Mutating a nanobody against the sulfurtransferase TusA

The surface that the binder covers on TusA, a sulfurtransferase from Hyphomicrobiales, is formed by two helical stretches and a short piece of loop. It mixes hydrophobic leucine, valine and proline side chains with polar and charged ones. The binder is a nanobody (VHH) of 124 residues. All structures and binding effects described here are computed, not measured.

Target sequence: MTDETALDLDLSGLKCPLPVLRTAKALRGLPEGARLRVSCTDPMAAIDIPNLVRETGDRLDATERDGPLLRFTIRRGGAGPDPAG

Starting nanobody: QVQLVESGGGLVQTGDSLRLSCAASGRTSSLRTMGWFRQAPGKERELVAAILLRLGLTYYADFAKGRFTISRDNAKNMLYLRMSSLKPEDTAVYYCAANTAYYFGDDDDDWDYWGQGTQVTVSS

In silico complex, binder last:
């Protein structure tokens, strides 16, 4: 397990809807099972990123907060954009 | 297998308002993002506004902020662009676009489906 693909995406300073858009783009480029860690400072990300992850069918493994910094660990669930599949 | 048809374009005066409509048909349940582009004569096509359909999040180009509003009617599979305070610089063909992903960019290669366009002309 310990050597999984894990990418870090720093979206600090970006405001709604940019954190969602960049996170969605990064997830599209990752293979199933990969992990994406996203750092944000826009407080709307606390609502928007979990909502995005639910809609894409990926998995939100962790949400961390350090002052204004929000960090999300997301696991790529499946290929493609079809939520029914 | 989605078709997009724009309507509502026309000739208006500087300062007028206009609402563009885009009817989506076919396999629309797969759509996640819709948006509006425009192309003025001699210029590159540019993103005007976009909406993430199920998330309800909207994006506006700088020139559109405060003047244009994107919205949708899920029951009718309609996308709208309300344009107010129109200027001659807004003269362009306006295109509806759609994507099956929650990602979009201002590059037209990132969008899966396109309409044929509707002309908006703003006279001085």
């Amino acid at each position: 397990m310990t050597d999984e693909t894990a990418l870090d995406l720093d979206l600090s300073g970006l405001k709604c809807p940019l954190p969602v858009l960049r996170t969605a783009k990064a997830l599209r480029g990752l293979p199933e099972g990969a992990r994406l860690r996203v750092s944000c400072t826009d407080p709307m990300a606390a609502i928007d990123i979990p909502n995005l992850v639910r809609e894409t069918g990926d998995r939100l493994d962790a949400t961390e907060r350090d002052g204004p910094l929000l960090r999300f660990t997301i696991r790529r669930g499946g290929a493609g954009p079809d939520p029914a599949g | 297998q989605v078709q997009l048809v724009e309507s509502g374009g026309g000739l208006v005066q500087t300062g007028d308002s206009l609402r563009l409509s885009c009817a989506a048909s076919g396999r629309t349940s797969s759509l996640r993002t819709m948006g509006w582009f425009r192309q003025a004569p001699g210029k590159e096509r540019e993103l005007v506004a976009a909406i993430l359909l199920r998330l309800g999040l909207t994006y506006y180009a700088d020139f559109a902020k405060g003047r244009f509003t994107i919205s949708r009617d899920n029951a009718k599979n309609m996308l709208y662009l309300r344009m107010s305070s129109l200027k001659p610089e807004d003269t362009a063909v306006y295109y509806c676009a759609a994507n099956t992903a929650y990602y979009f960019g201002d590059d037209d290669d990132d969008w899966d489906y396109w309409g044929q366009g509707t002309q908006v002309t703003v006279s001085s």

Residues are numbered sequentially along each chain, not by an antibody scheme. At the start, the nanobody meets the target mainly through its second and third binding loops, CDR2 and CDR3. Each mutant is made from the best design so far, called the working design, and is compared with it.

The binder is altered by Gly105→Glu in CDR3. Its predicted grip on the target is thereby tightened. Glycine has no side chain and makes no lasting contact, whereas glutamate just reaches the target's Lys25. The contact is light, but a negative carboxylate near a positive amine offers a plausible electrostatic reason for the gain. Glu105 enters the working design.

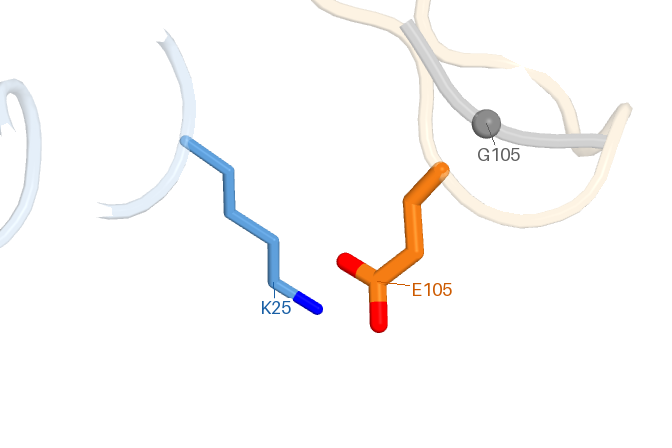
Gly105→Glu beside the target's Lys25, with the old residue in gray, the new one in orange and the target in blue. Each close-up shows one of several predicted models, with close polar atoms joined by dashes; the text counts only contacts that most of the models share.

The complex formed by the target and the binder bearing Leu57→Ile in CDR2 and Tyr102→Trp in CDR3 is predicted to be tighter than with the working design. Isoleucine rests on the target's Pro17, Val20 and Asp48, as leucine does. Tryptophan gives up tyrosine's hydrogen bond to the target's Glu55, but stays against target residues Leu52 and Glu55 and extends to Thr56. The larger ring may cover this helix better, though the two mutations cannot be credited separately. Both are carried forward.

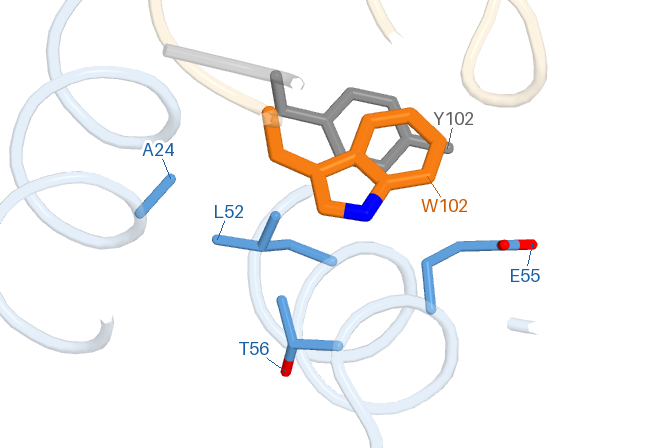
Tyr102→Trp with the target's Ala24, Leu52, Glu55 and Thr56.

Flag on Ile57→Leu with Tyr103→Gly: predicted affinity loss. Position 57 keeps the same partners. In CDR3, Tyr103 lies across the target's Leu21, Ala24, Lys25 and Arg28, while glycine only grazes Leu21, Ala24 and Arg28. Losing the ring is the more visible explanation, although the return to leucine may also contribute. Neither mutation is kept.

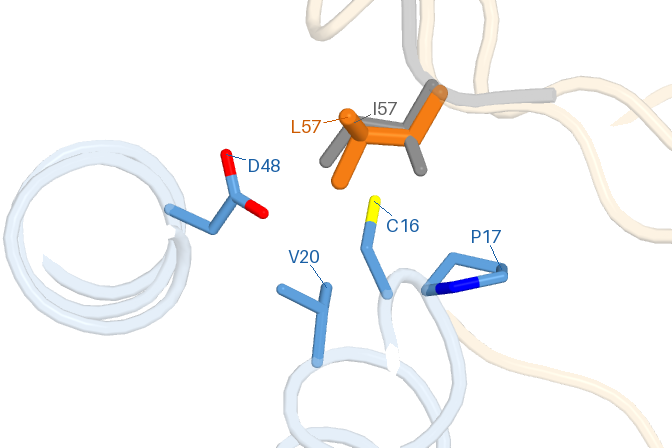
Ile57→Leu with the target's Cys16, Pro17, Val20 and Asp48.

Leu52→Gly and Tyr59→Asp in CDR2: expected to be a far poorer binder than the working design. Beforehand, the binder's Leu52 sits against the target's Leu21, and Tyr59 against the target's Pro17. The mutant cannot be placed reliably on the target, so its contacts are unknown. Removing one hydrophobic side chain and exchanging an aromatic ring for a charge presumably leaves this nonpolar patch poorly covered. The working design stands.

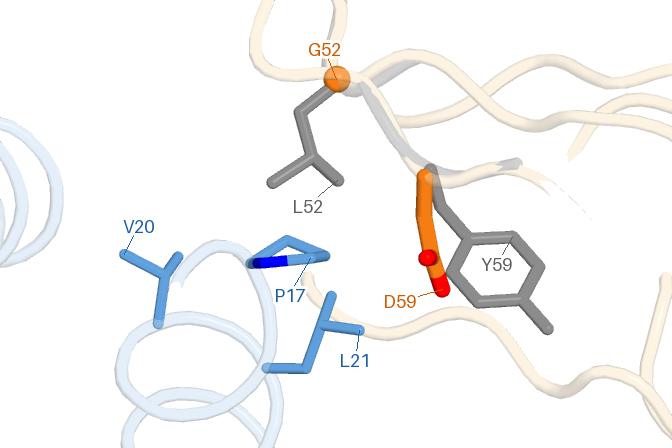
Leu52→Gly and Tyr59→Asp, laid onto the working design's pose, near the target's Pro17, Val20 and Leu21.

Mutant Ser30→Arg is annotated as affinity-preserving in the predictions. This CDR1 position makes no stable contact with the target as either serine or arginine, which fits a longer, charged side chain making little difference. The working design keeps serine.

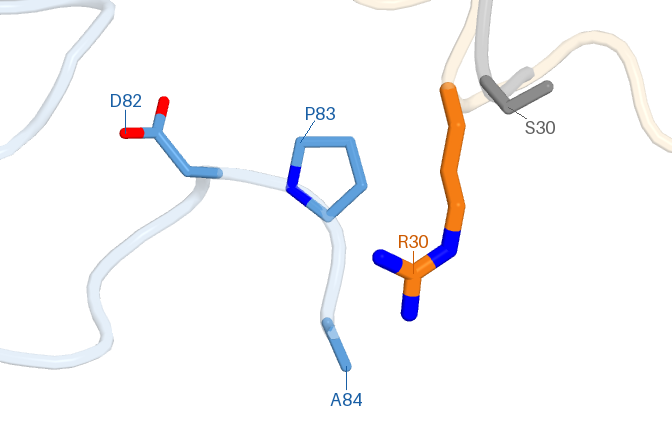
Ser30→Arg with the target's Asp82, Pro83 and Ala84.

The binder is altered by Tyr59→Arg and Tyr103→Arg. Its modelled grip is thereby greatly loosened. In the working design, Tyr59 covers the target's Pro17, and Tyr103 spans the target helix from Leu21 to Arg28. With the arginines, no dependable binding arrangement emerges. Two aromatic faces are gone, and Arg103 would bring positive charge near the target's Lys25 and Arg28, either of which could hurt. Both mutations are dropped.

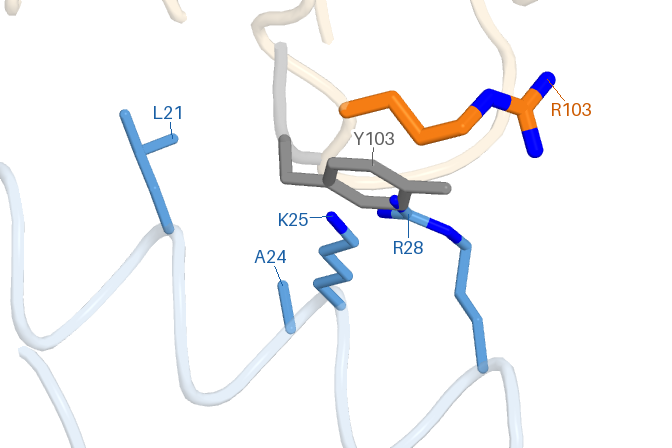
Tyr103→Arg with the target's Leu21, Ala24, Lys25 and Arg28.

The complex with the binder bearing Ser30→Arg in CDR1 and Asp106→Glu, Asp109→Ser and Asp110→Glu in CDR3 is computed to be tighter than with the working design. None of these positions holds a steady contact with the target before or after, so contacts do not explain the gain. Since Ser30→Arg alone changes little, the acidic stretch of CDR3 is probably involved, perhaps through its shape or reduced charge. All four mutations join the working design.

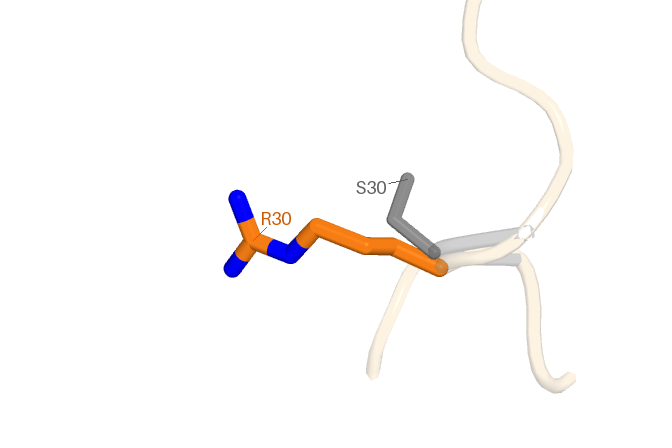
Ser30→Arg, with no target residue near enough to be drawn.

Flag on Leu55→Arg with Ile57→Val, both in CDR2: large predicted affinity loss. The binder's Leu55 nestles against the target's Asn51 and Leu52, and Ile57 against the target's Pro17, Val20 and Asp48. The mutant's placement is too uncertain to read contacts from. Arginine may be costly to bury where leucine fits, and valine, one carbon smaller than isoleucine, may leave a gap. The pair is set aside.

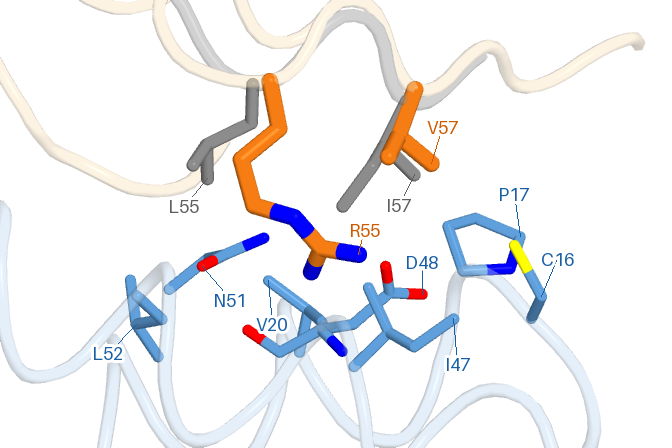
Leu55→Arg and Ile57→Val, laid onto the working design's pose, among target residues including Pro17, Val20, Asp48, Asn51 and Leu52.

Arg54→Tyr in CDR2: predicted to be a poorer binder than the working design. Arginine lies against the target's Glu55 and forms a salt bridge with it, while tyrosine holds no lasting contact. As this is a single mutation, it points fairly directly to the value of a long, positive side chain opposite that glutamate. Arg54 stays.

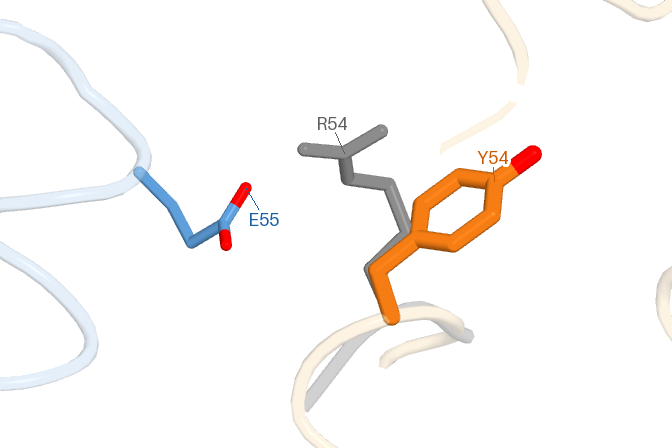
Arg54→Tyr with the target's Glu55.

The mutant combining Leu55→Arg, Tyr59→Lys, Ala101→Pro and Trp102→Arg is annotated as strongly affinity-lowering in the predictions. In the working design, Leu55 meets the target's Asn51 and Leu52, Tyr59 its Pro17, and Trp102 its Leu52 and Glu55, while Ala101 only brushes its Arg28. No trustworthy complex is obtained for the mutant. Three packing residues become positively charged and proline restricts the CDR3 backbone, so there are several possible causes. None of the four is retained.

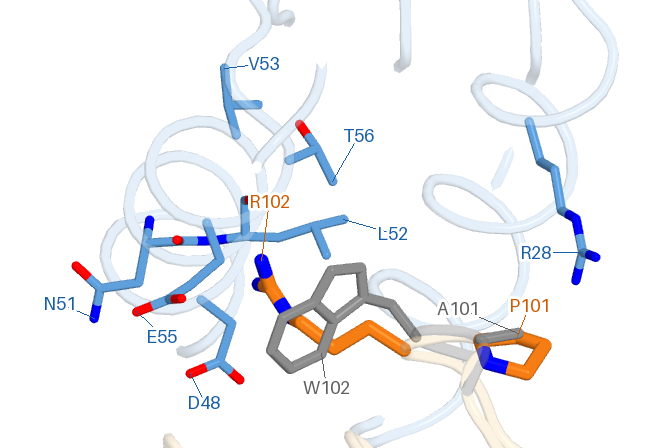
Trp102→Arg and Ala101→Pro, laid onto the working design's pose, with target residues including Arg28, Leu52, Glu55 and Thr56.

The binder is altered by Tyr103→Gly alone. Its predicted grip is thereby sharply loosened. Close packing on the target's Leu21, Ala24, Lys25 and Arg28 dwindles to glancing contact with Leu21, Ala24 and Arg28. Other binder residues adjust: Tyr59 reaches the target's Leu21, Glu105 settles against its Lys25, and Trp102 gains a backbone hydrogen bond to its Arg28 but leaves its Leu52. These new contacts apparently cannot replace a ring lying along the helix. Tyr103 remains in the working design.

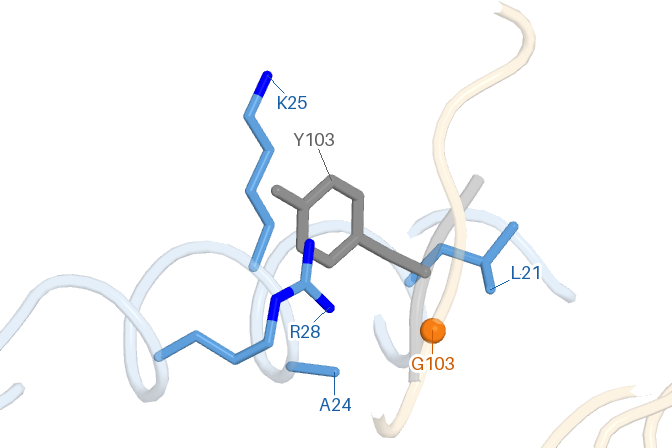
Tyr103→Gly with the target's Leu21, Ala24, Lys25 and Arg28.

The complex with the binder bearing Asn99→Val, near the start of CDR3, is expected to be tighter than with the working design. Neither residue touches the target consistently, so the interface contacts give no reason. A branched, nonpolar side chain might help support the loop, but that is conjecture. Val99 is carried forward.

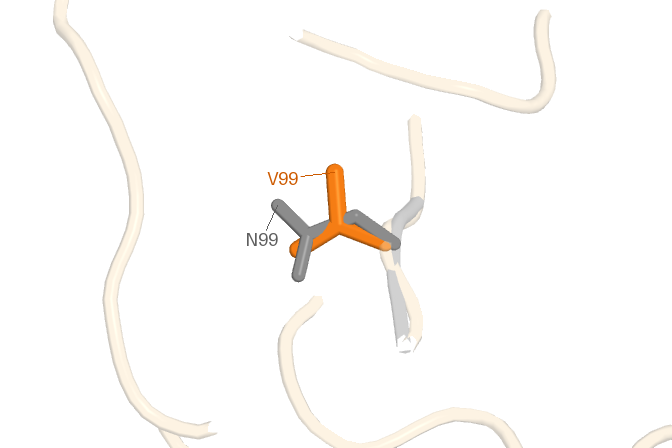
Asn99→Val, with no target residue close enough to appear.

Flag on Leu52→Ser with Tyr103→His: large computed affinity loss. Both original binder residues lean on the target's Leu21, and Tyr103 also covers the target's Ala24, Lys25 and Arg28, now with a hydrogen bond to Arg28. The mutant finds no convincing position on the target. Both replacements are smaller and more polar, and probably make worse partners for the target's leucine. The working design is unchanged.

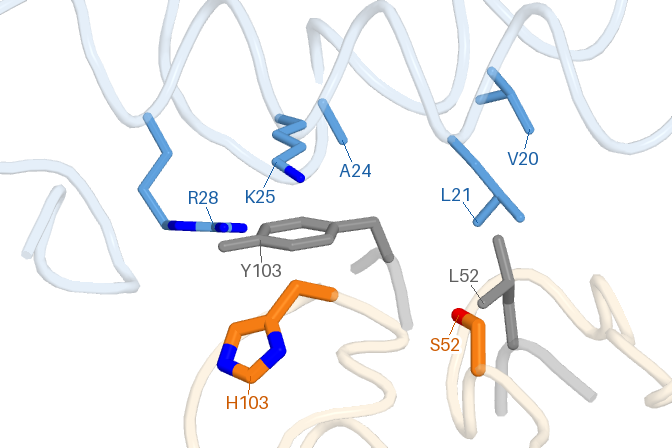
Leu52→Ser and Tyr103→His with the target's Val20, Leu21, Ala24, Lys25 and Arg28.

Ile57→Leu and Trp102→Tyr in the nanobody: modelled as a much poorer binder than the working design. Leucine still meets the target's Pro17, Val20 and Asp48. Tyrosine still meets the target's Leu52, Glu55 and Thr56, and adds a hydrogen bond to the Glu55 backbone. The contacts therefore do not account for so large a drop, although its direction agrees with the earlier gain from the opposite exchange. Closeness of fit may matter more here than the extra hydrogen bond. Ile57 and Trp102 both stay.

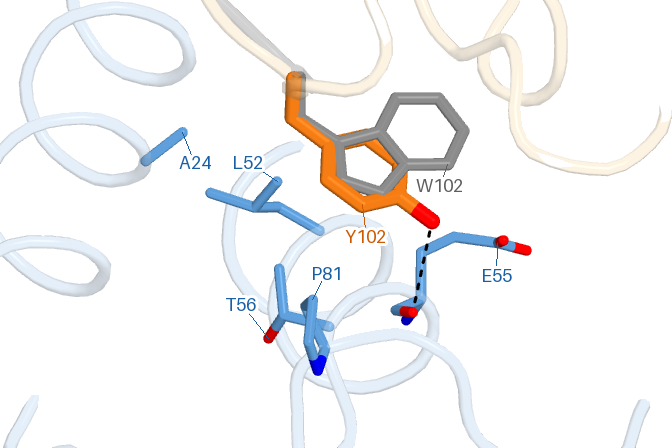
Trp102→Tyr with the target's Ala24, Leu52, Glu55, Thr56 and Pro81.

The mutant combining Leu55→Asp, Tyr59→Trp, Tyr103→Phe and Phe104→Met is annotated as greatly lowering predicted affinity. Beforehand, Leu55 rests on the target's Asn51, Leu52 and Glu55, Tyr59 on its Pro17, Tyr103 along its helix from Leu21 to Arg28, and Phe104 on its Leu21. Afterwards, the binding geometry is unresolved. Aspartate would put negative charge beside the target's Glu55, and phenylalanine lacks tyrosine's hydrogen-bonding hydroxyl, but no one mutation can be blamed. All four are discarded.

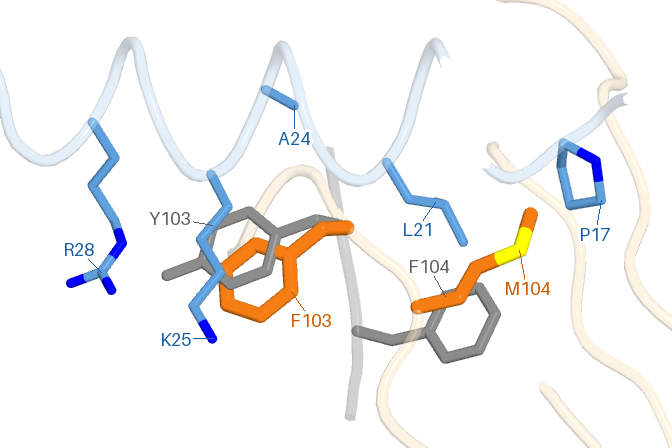
Tyr103→Phe and Phe104→Met, laid onto the working design's pose, with the target's Pro17, Leu21, Ala24, Lys25 and Arg28.

The binder is altered by Thr58→Phe in CDR2. Its computed grip is thereby much loosened. Both residues only skim the target's Pro17, so contacts leave the loss unexplained. One possibility is that a bulky ring disturbs the segment holding the neighbouring Ile57 and Tyr59 against the target. Thr58 is kept.

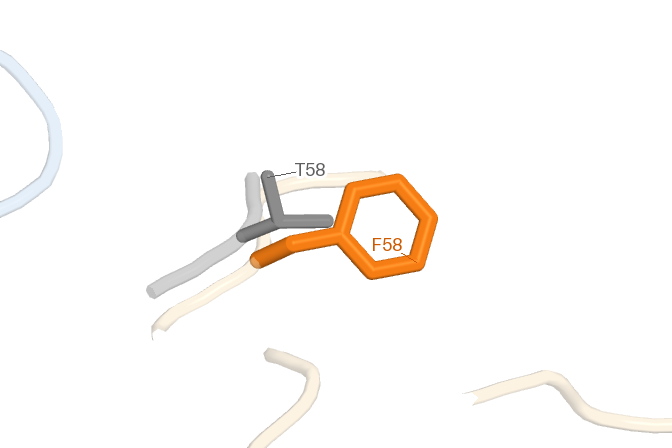
Thr58→Phe, with no target residue within drawing range.

The best design overall is the working design reached with Asn99→Val. It differs from the start by Ser30→Arg, Leu57→Ile, Asn99→Val, Tyr102→Trp, Gly105→Glu, Asp106→Glu, Asp109→Ser and Asp110→Glu. It is predicted to bind far better than the starting nanobody, and its interface is modelled with moderate confidence.

Final nanobody: QVQLVESGGGLVQTGDSLRLSCAASGRTSRLRTMGWFRQAPGKERELVAAILLRLGITYYADFAKGRFTISRDNAKNMLYLRMSSLKPEDTAVYYCAAVTAWYFEEDDSEWDYWGQGTQVTVSS

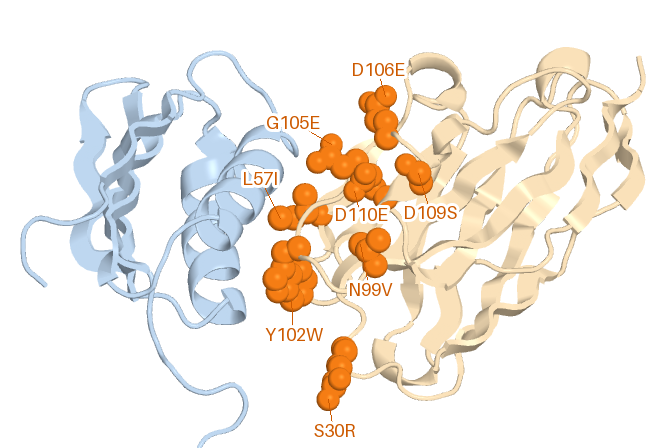
The whole final complex, with the target in pale blue, the binder in pale orange and the side chains that differ from the start as orange spheres.

Against this face of TusA, the predictions favor hydrophobic and aromatic packing supported by complementary charges. In CDR3, they favor tyrosine at 103, lying over the target's Leu21, Ala24, Lys25 and Arg28. They also favor tryptophan at 102, on the target's Leu52, Glu55 and Thr56, together with isoleucine at 57 in CDR2, on its Pro17, Val20 and Asp48; this preference is established only for the pair. The binder's Leu52 and Phe104 cover the target's Leu21, Leu55 covers its Asn51, Leu52 and Glu55, and Tyr59 covers its Pro17. These four appear worth keeping, though each is changed only alongside other mutations. Two salt bridges complete the final interface, from the binder's Arg54 to the target's Glu55 and from the binder's Glu105 to the target's Lys25.

The predictions disfavor stripping the ring from position 103, trading Arg54 for tyrosine, placing a bulky ring at 58, and combinations that put charged or small polar residues at the packing positions. Away from direct contact, they favor valine at 99 and the combination of Arg30, Glu106, Ser109 and Glu110, so loop positions that do not touch the target also deserve attention.